Biochemist: The target is the beta-lactamase repressor BlaI from Christensenella.

Target sequence: MKMTLTGPEWSVMSALWGHEPQTLSEVIRTMGDSVDWSYTTYATYLSKLSKKGFVGFDLKGRDKFYYPLVEMDECIQAESKSLMEKLSGAGAKQLLVCMIREGNLSKEDQKELRALIDELSEGSE

Starting binder sequence: MSKKELSKEKVEEFLIAMKALAINYKRLLEKRKELKKKGKKLSPKEIEIMRKQKEIIAEFLEVLSQ

In silico complex, binder last:
């Protein structure tokens, strides 16, 4: 099955990987100020991820204890593969320009991406 | 007239995918280093993946510099 995630889904999964199992309250605390969500929004994303097969849970009394069903590395590989397929055809540069300029990339996002890419250059002698 | 040909969600998904691609490229570079210590090489499939990822990263940097 396809393992790509939306941005909000990535945030939830990132809170679970390495910190499982977690109740809803614990997920909210782990995610902290990383998102500006209502309590109900957290519950909705965990439910959607569970229906998609990314998240499981155990019931202990009235509480659900959530854990990931897929590894982070599997999701990273899926995202990379999906992007490479989208950018393998004619117009790849036009797509990149469109996403960067029309997408209004924040300076913070640009800085983060540039820093990650710079690490690759330093490591790839 | 609206400039909204791209949703905020699509741009966010693109950024996540670019970060994932960069991470995967870094992992292949690290794997190549470790294999070289053992006198081994990446598979031909992995070499082709690295080449494509390097090309995408280079194109992305070119667009950012404009």
């Amino acid at each position: 099955m396809k393992m790509t995630l939306t941005g909000p889904e990535w945030s939830v999964m990132s809170a679970l990987w390495g910190h499982e199992p977690q109740t809803l309250s614990e997920v909210i605390r782990t995610m902290g100020d990383s998102v500006d969500w209502s309590y109900t929004t957290y519950a909705t994303y965990l439910s959607k991820l569970s229906k998609k097969g990314f998240v499981g849970f155990d019931l202990k009394g009235r509480d659900k204890f959530y854990y990931p069903l897929v590894e982070m590395d599997e999701c990273i590989q899926a995202e990379s593969k999906s992007l490479m397929e989208k950018l393998s055809g004619a117009g790849a540069k036009q797509l990149l320009v469109c996403m960067i300029r029309e997408g209004n990339l924040s300076k913070e996002d640009q800085k983060e991406l540039r820093a990650l890419i710079d690490e690759l250059s330093e490591g790839s002698e | 007239m609206s400039k909204k040909e791209l949703s905020k969600e699509k741009v966010e998904e693109f950024l996540i995918a670019m970060k994932a691609l960069a991470i995967n490229y870094k992992r292949l570079l690290e794997k190549r280093k470790e294999l070289k210590k053992k006198g081994k090489k990446l598979s031909p499939k992995e070499i082709e993946i690295m080449r494509k990822q390097k090309e995408i990263i280079a194109e992305f940097l070119e667009v950012l510099s404009q």

Structural biologist: All the structures and outcomes here are computed predictions, untested by experiment.

Biochemist: The binder's Asn24, in its first helix, touches and hydrogen-bonds to target Ser80. What is the net effect on binding of asparagine 24 to histidine?

Structural biologist: A large predicted gain. His24 keeps that hydrogen bond and also packs against target Gln77, so the ring probably adds surface while still suiting a polar site. This mutant becomes the current lead.

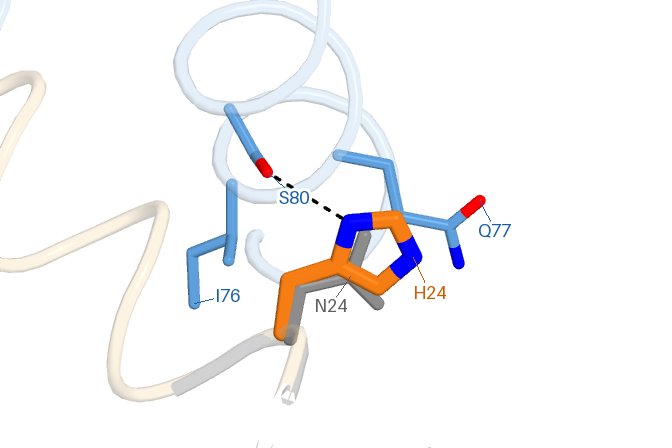
Asparagine 24 to histidine near target Ile76, Gln77 and Ser80, with the old side chain gray, the new one orange and target residues blue. These views use one predicted model apiece and draw its polar contacts as dashes; the text counts only contacts that most of the models share.

Biochemist: Binder Ile16 rests on target Trp10 and Glu79, while Lys52, in the binder's second helix, grazes target Met84. Could isoleucine 16 to lysine with lysine 52 to tryptophan tighten the hold?

Structural biologist: No, the predicted hold is far looser, with no reliable placement of the binder. Losing nonpolar packing against Trp10 may hurt, as may the added bulk at 52.

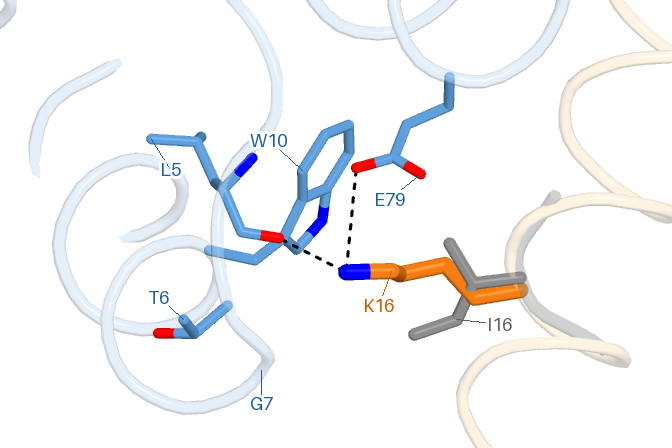
Isoleucine 16 to lysine near target Trp10 and Glu79.

Biochemist: Binder Leu21 lies against target Ser80 and Leu83; binder Gln53 hydrogen-bonds to Ser80 and touches target Met84. Does leucine 21 to histidine with glutamine 53 to valine improve affinity?

Structural biologist: No, predicted affinity drops sharply, and the arrangement becomes uncertain. The pair puts a polar ring at a greasy contact and removes a hydrogen-bonding group, either of which could be responsible.

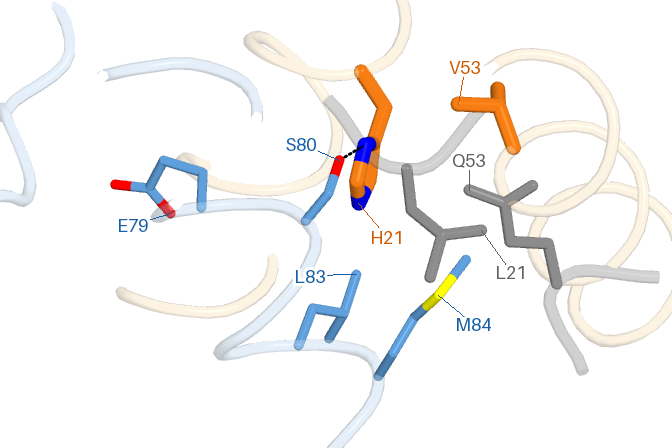
Leucine 21 to histidine and glutamine 53 to valine near target Ser80, Leu83 and Met84.

Biochemist: Binder Phe14 contacts target Leu96 and Met99, and binder Ile56 meets target Met84 and Leu87. What is the net effect of phenylalanine 14 to isoleucine with isoleucine 56 to arginine?

Structural biologist: A large predicted loss, leaving no trustworthy model of the complex. Both sites are hydrophobic, so the smaller side chain at 14 or the charge at 56 could spoil the fit.

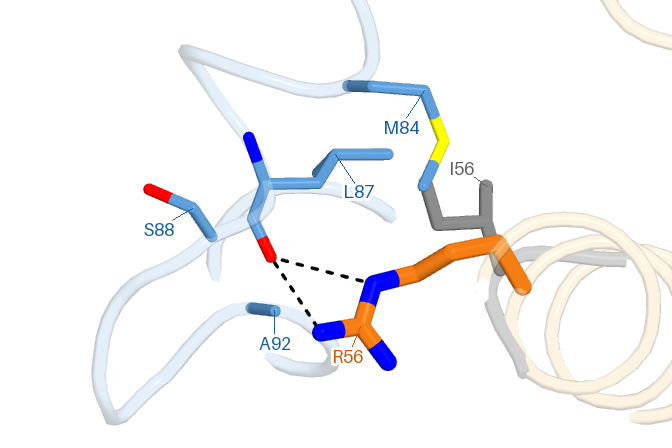
Isoleucine 56 to arginine near target Met84 and Leu87.

Biochemist: Lys3, in the binder's opening loop, has no consistent target contact. Could lysine 3 to glutamine give a tighter hold?

Structural biologist: No, the predicted hold stays similar. Gln3 finds no steady partner either, which is probably why the charge matters little. The current lead stays.

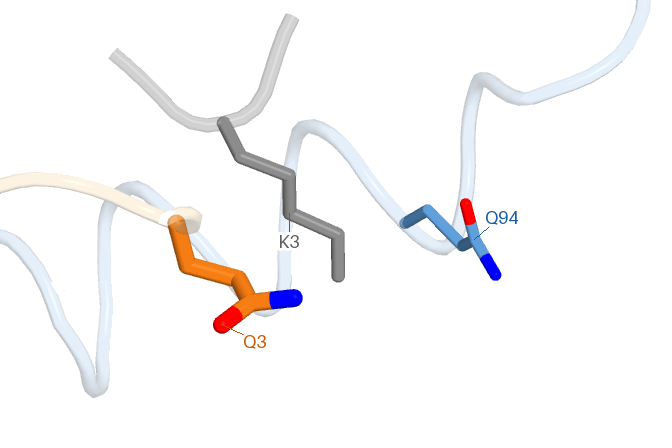
Lysine 3 to glutamine near target Gln94.

Biochemist: Binder Met18 touches target Leu83 and Leu113, binder Leu29 touches target Ser124, and binder Leu61 touches target Ile117. Does affinity improve with methionine 18 to glutamine, leucine 29 to valine and leucine 61 to aspartate?

Structural biologist: No, predicted affinity falls steeply, and the binder has no convincing position. An amide between leucines or a carboxylate beside isoleucine could be costly, but I can't separate the three mutations.

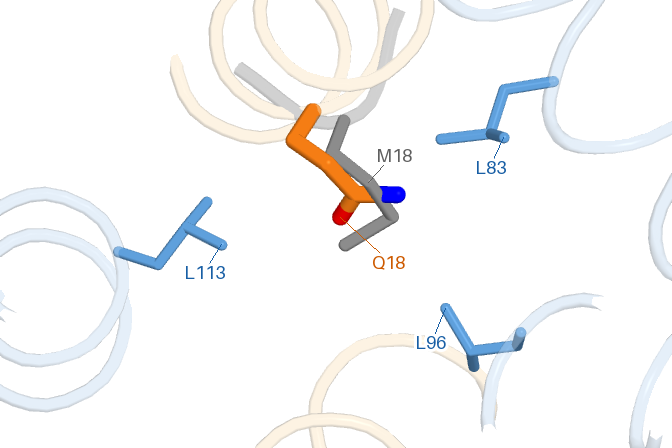
Methionine 18 to glutamine near target Leu83, Leu96 and Leu113.

Biochemist: Glu59, in the binder's second helix, leans on target Lys93 and Leu96. What does glutamate 59 to aspartate do to binding overall?

Structural biologist: No net effect is predicted. The shorter Asp59 keeps the charge but only brushes those residues, suggesting that this packing contributes little. The mutation isn't kept.

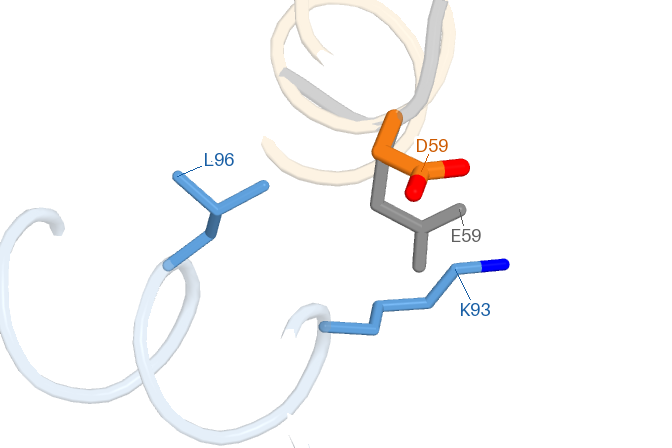
Glutamate 59 to aspartate near target Lys93 and Leu96.

Biochemist: The binder's Met1 makes no steady contact, and its Ala22, in the first helix, touches target Leu116. Could methionine 1 to asparagine with alanine 22 to valine tighten the hold?

Structural biologist: Yes, a tighter hold is predicted. Val22 reaches target Leu116, Ile117 and Leu120, and binder Phe14 picks up target Leu83. Asn1 stays free, so fuller hydrophobic packing at 22 is the likelier explanation, though it isn't tested alone. Both mutations join the current lead.

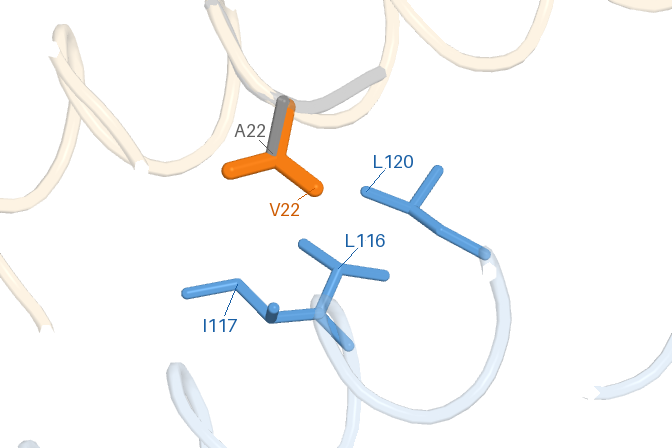
Alanine 22 to valine near target Leu116, Ile117 and Leu120.

Biochemist: Val63, late in the binder's second helix, contacts target Val97 and Ile100. Does valine 63 to alanine improve affinity?

Structural biologist: No, predicted affinity is steady. Ala63 keeps Val97 but loses Ile100, and binder His24 drops its hydrogen bond. Those contacts seem dispensable here, but the current lead retains valine.

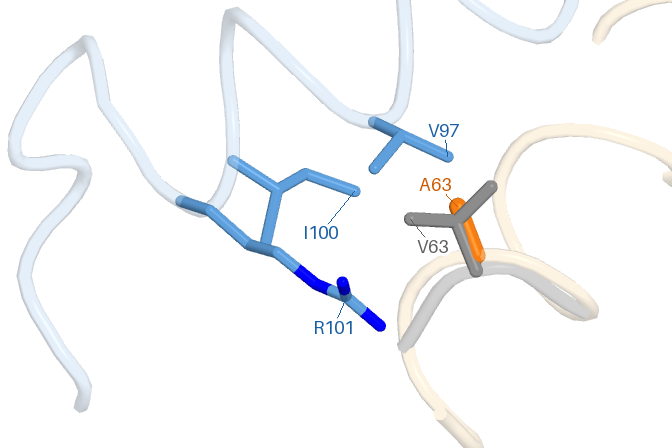
Valine 63 to alanine near target Val97 and Ile100.

Biochemist: Binder Ser2 has no stable partner, and binder Val11 sits against Gly103 and Leu105 in a target loop. What is the net effect of serine 2 to proline with valine 11 to alanine?

Structural biologist: A predicted gain. Pro2 makes no steady contact, and Ala11 retains only Gly103. However, binder Ser7 now hydrogen-bonds to the backbone of target Glu102, and binder Phe14 reaches target Ile100 and Leu105, although the His24 bond lapses. A smaller residue at 11 may let the helix settle differently, but proline could contribute too. Both are carried forward.

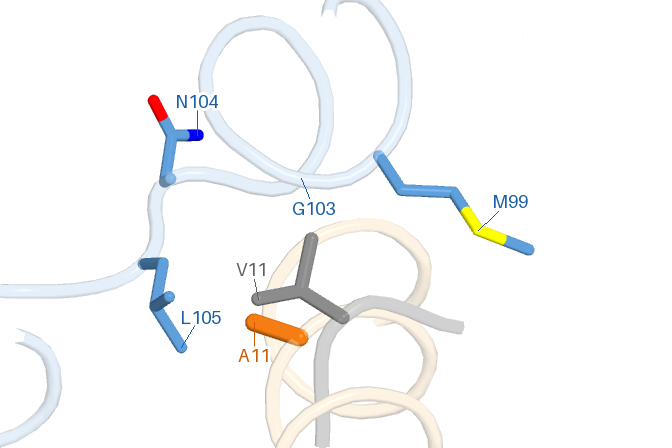
Valine 11 to alanine near target Gly103, Asn104 and Leu105.

Biochemist: Binder Phe14 now nestles among target Leu96, Met99, Ile100 and Leu105. Could phenylalanine 14 to tyrosine give a tighter hold?

Structural biologist: No, the predicted hold is looser. Tyr14 keeps Met99 but otherwise shifts to target Lys86 and Leu95, and binder Ser7 loses its bond to Glu102. The hydroxyl may force the ring to relocate, at a cost in this setting.

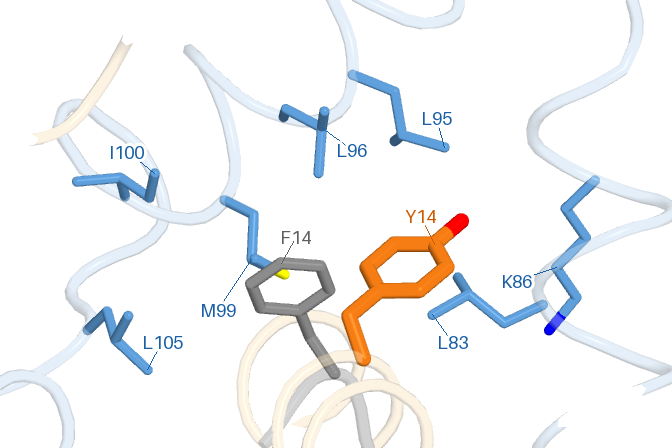
Phenylalanine 14 to tyrosine near target Lys86, Leu95, Leu96 and Met99.

Biochemist: Binder Ala11 touches target Gly103, and binder Leu15 meets target Leu105, Asp109 and Leu113. Does alanine 11 to serine with leucine 15 to phenylalanine improve affinity?

Structural biologist: No, predicted affinity drops. Ser11 hydrogen-bonds to the Gly103 backbone and Phe15 adds target Glu112, while binder Glu12 leaves target Gly7. These mostly added contacts don't explain the decline.

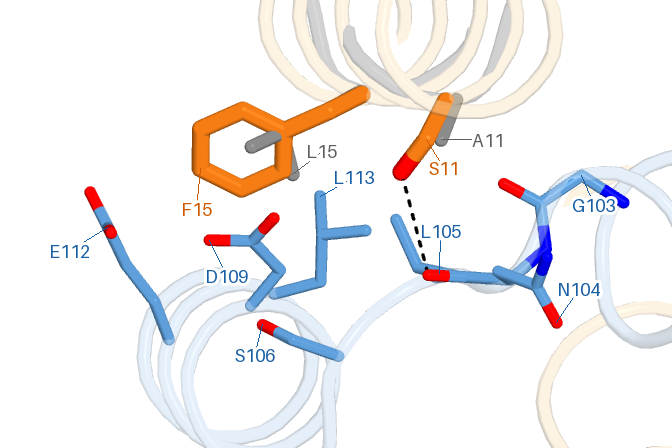
Alanine 11 to serine and leucine 15 to phenylalanine near target Gly103, Leu105, Asp109, Glu112 and Leu113.

Biochemist: Arg27, in the binder's first helix, forms a salt bridge with target Asp73. What is the net effect of arginine 27 to tyrosine?

Structural biologist: A large predicted loss. Tyr27 has no lasting target contact, and a neutral ring cannot replace the charge pairing. As the only mutation, it points to that salt bridge as an anchor.

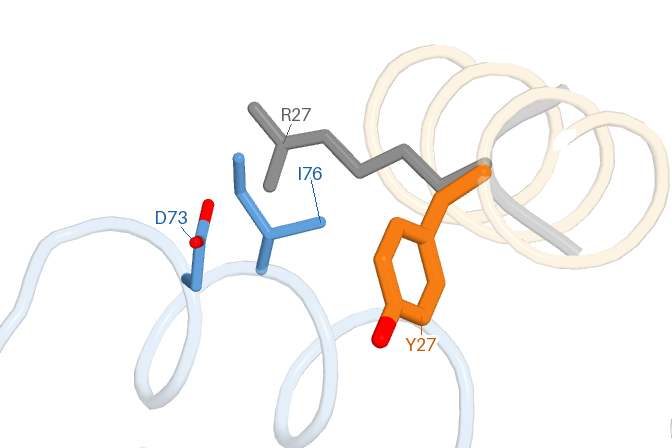
Arginine 27 to tyrosine near target Asp73 and Ile76.

Biochemist: Binder Ser7 hydrogen-bonds to target Asn104 and the Glu102 backbone, while binder Leu21 still lies on target Ser80 and Leu83. Could serine 7 to alanine with leucine 21 to arginine tighten the hold?

Structural biologist: No, the predicted hold is far looser, and no dependable binding arrangement emerges. As with histidine, a polar replacement may suit position 21 poorly, though losing the serine hydroxyl confounds that reading.

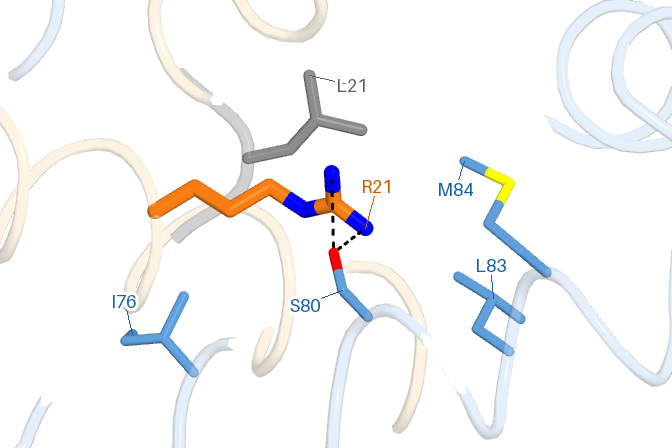
Leucine 21 to arginine near target Ser80, Leu83 and Met84.

Biochemist: Binder Phe14 occupies its hydrophobic patch, binder Leu29 skims target Leu120, and Ser65, in the binder's tail, has no steady partner. Does affinity improve with phenylalanine 14 to tyrosine, leucine 29 to lysine and serine 65 to tyrosine?

Structural biologist: No, predicted affinity drops. Tyr14 contacts target Leu95 and Met99, Lys29 hydrogen-bonds to the Leu120 backbone, and Tyr65 touches target Arg114. These additions may not offset the displaced ring and the loss of binder Glu62's salt bridge with target Lys93.

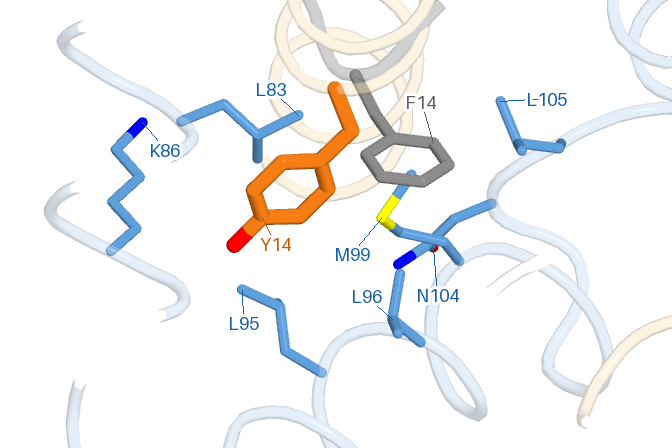
Phenylalanine 14 to tyrosine near target Leu95, Leu96, Met99 and Leu105.

Biochemist: Leu6, in the binder's opening loop, has no regular target contact in the current lead. What is the net effect of leucine 6 to phenylalanine?

Structural biologist: None is predicted. Phe6 also stays unengaged, so its extra bulk seems to offer nothing, and leucine remains.

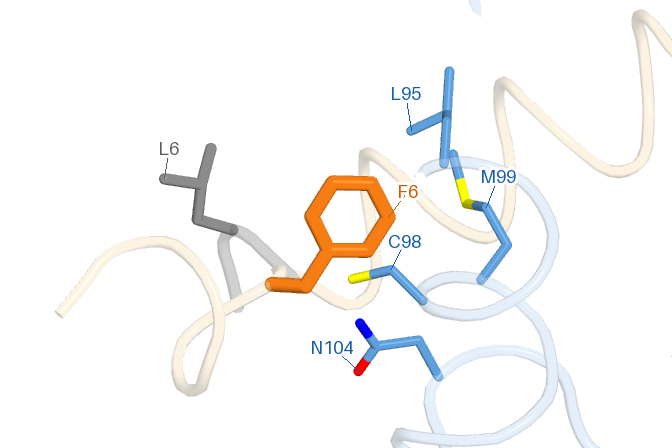
Leucine 6 to phenylalanine near target Cys98 and Met99, with the old binder laid onto the new pose.

Biochemist: Binder Leu61 rests on target Ile117, with binder Phe14 still among the hydrophobic residues and Ser65 free. Could phenylalanine 14 to tyrosine, leucine 61 to lysine and serine 65 to tyrosine tighten the hold?

Structural biologist: Yes, the predicted hold is tighter. Tyr14 meets target Leu83, Leu95 and Met99, and Lys61 keeps Ile117, presumably through its hydrocarbon stem. Tyr65 packs against target Arg114, Ile117 and Asp118, hydrogen-bonding to Asp118 and the Arg114 backbone. That grip may outweigh losses such as Ser7's bond to Glu102. Both tyrosines also appear in the mutant with Lys29, so their value seems to depend on their company. All three mutations enter the current lead.

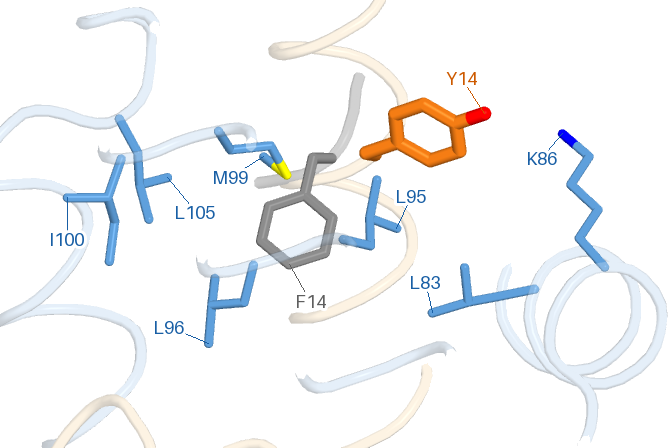
Phenylalanine 14 to tyrosine near target Leu83, Leu95 and Met99.

Biochemist: Binder Leu15 touches target Leu105 and Asp109, binder Lys19 touches target Leu116 and forms a salt bridge with Glu112, and binder Tyr25 covers target Leu120. Does affinity improve with leucine 15 to valine, lysine 19 to histidine and tyrosine 25 to lysine?

Structural biologist: No, predicted affinity drops sharply. Val15 and Lys25 keep their partners, and Val15 adds target Leu113, but His19 trades the salt bridge for a hydrogen bond. Weaker charge pairing is a plausible cause, as is losing the aromatic cover on Leu120.

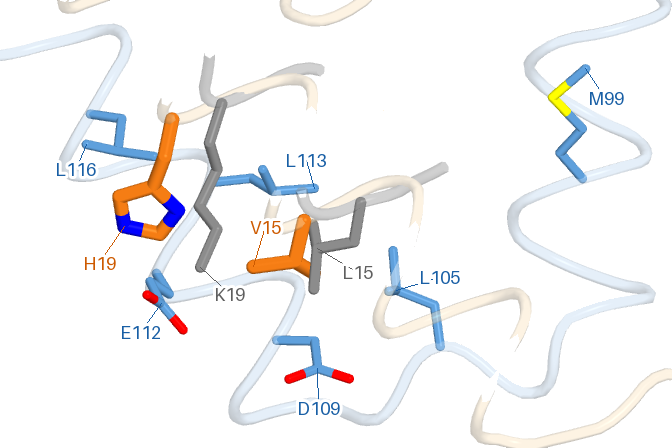
Leucine 15 to valine and lysine 19 to histidine near target Leu105, Asp109, Glu112 and Leu116.

Biochemist: Binder Lys4 has no steady contact, and binder Lys8 just grazes target Asn104. What is the net effect of lysine 4 to arginine with lysine 8 to glutamine?

Structural biologist: A predicted loss. Neither new residue engages the target. Binder Tyr14 loses target Leu95 while other binder residues gain target Ile100, but these indirect shifts give no clear explanation.

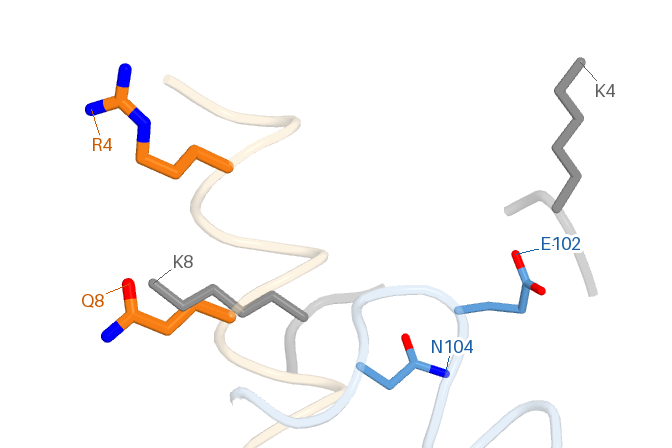
Lysine 4 to arginine and lysine 8 to glutamine near target Glu102 and Asn104.

Biochemist: Which design comes out best overall?

Structural biologist: The current lead, carrying Asn1, Pro2, Ala11, Tyr14, Val22, His24, Lys61 and Tyr65. It has a confidently modelled interface and is predicted to bind far better than the starting design.

Final binder sequence: NPKKELSKEKAEEYLIAMKALVIHYKRLLEKRKELKKKGKKLSPKEIEIMRKQKEIIAEFKEVLYQ

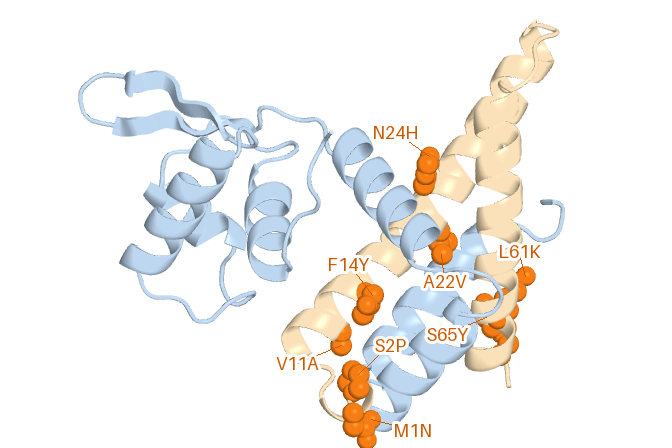
The whole final complex, with the target pale blue, the binder pale orange and side chains that differ from the start as orange spheres.

Biochemist: What does this target want from a binder?

Structural biologist: The predictions favor a hydrophobic face with polar anchors around it. Binder Met18, Leu21, Ile56 and Phe60 cover the nonpolar surface formed by target Leu83, Met84, Leu87 and Leu96, while Val22 and Tyr25 meet the stretch from target Leu116 to Leu120. They favor positive side chains at binder 27, facing target Asp73, and less certainly at 19, facing target Glu112. Histidine suits binder 24, beside target Gln77 and Ser80.

Other preferences come from combinations: a small residue at binder 11, and tyrosine at 65 reaching target Asp118 alongside Lys61. An aromatic ring at 14 is retained throughout the leads, but tyrosine there is favored only in that last combination.

The predictions argue against removing the Arg27 salt bridge and, more tentatively, against polar or charged replacements at binder 16, 18, 21 and 56. Positions 3, 6, 59 and 63 tolerate the substitutions tried, and extra contacts alone don't ensure better predicted binding.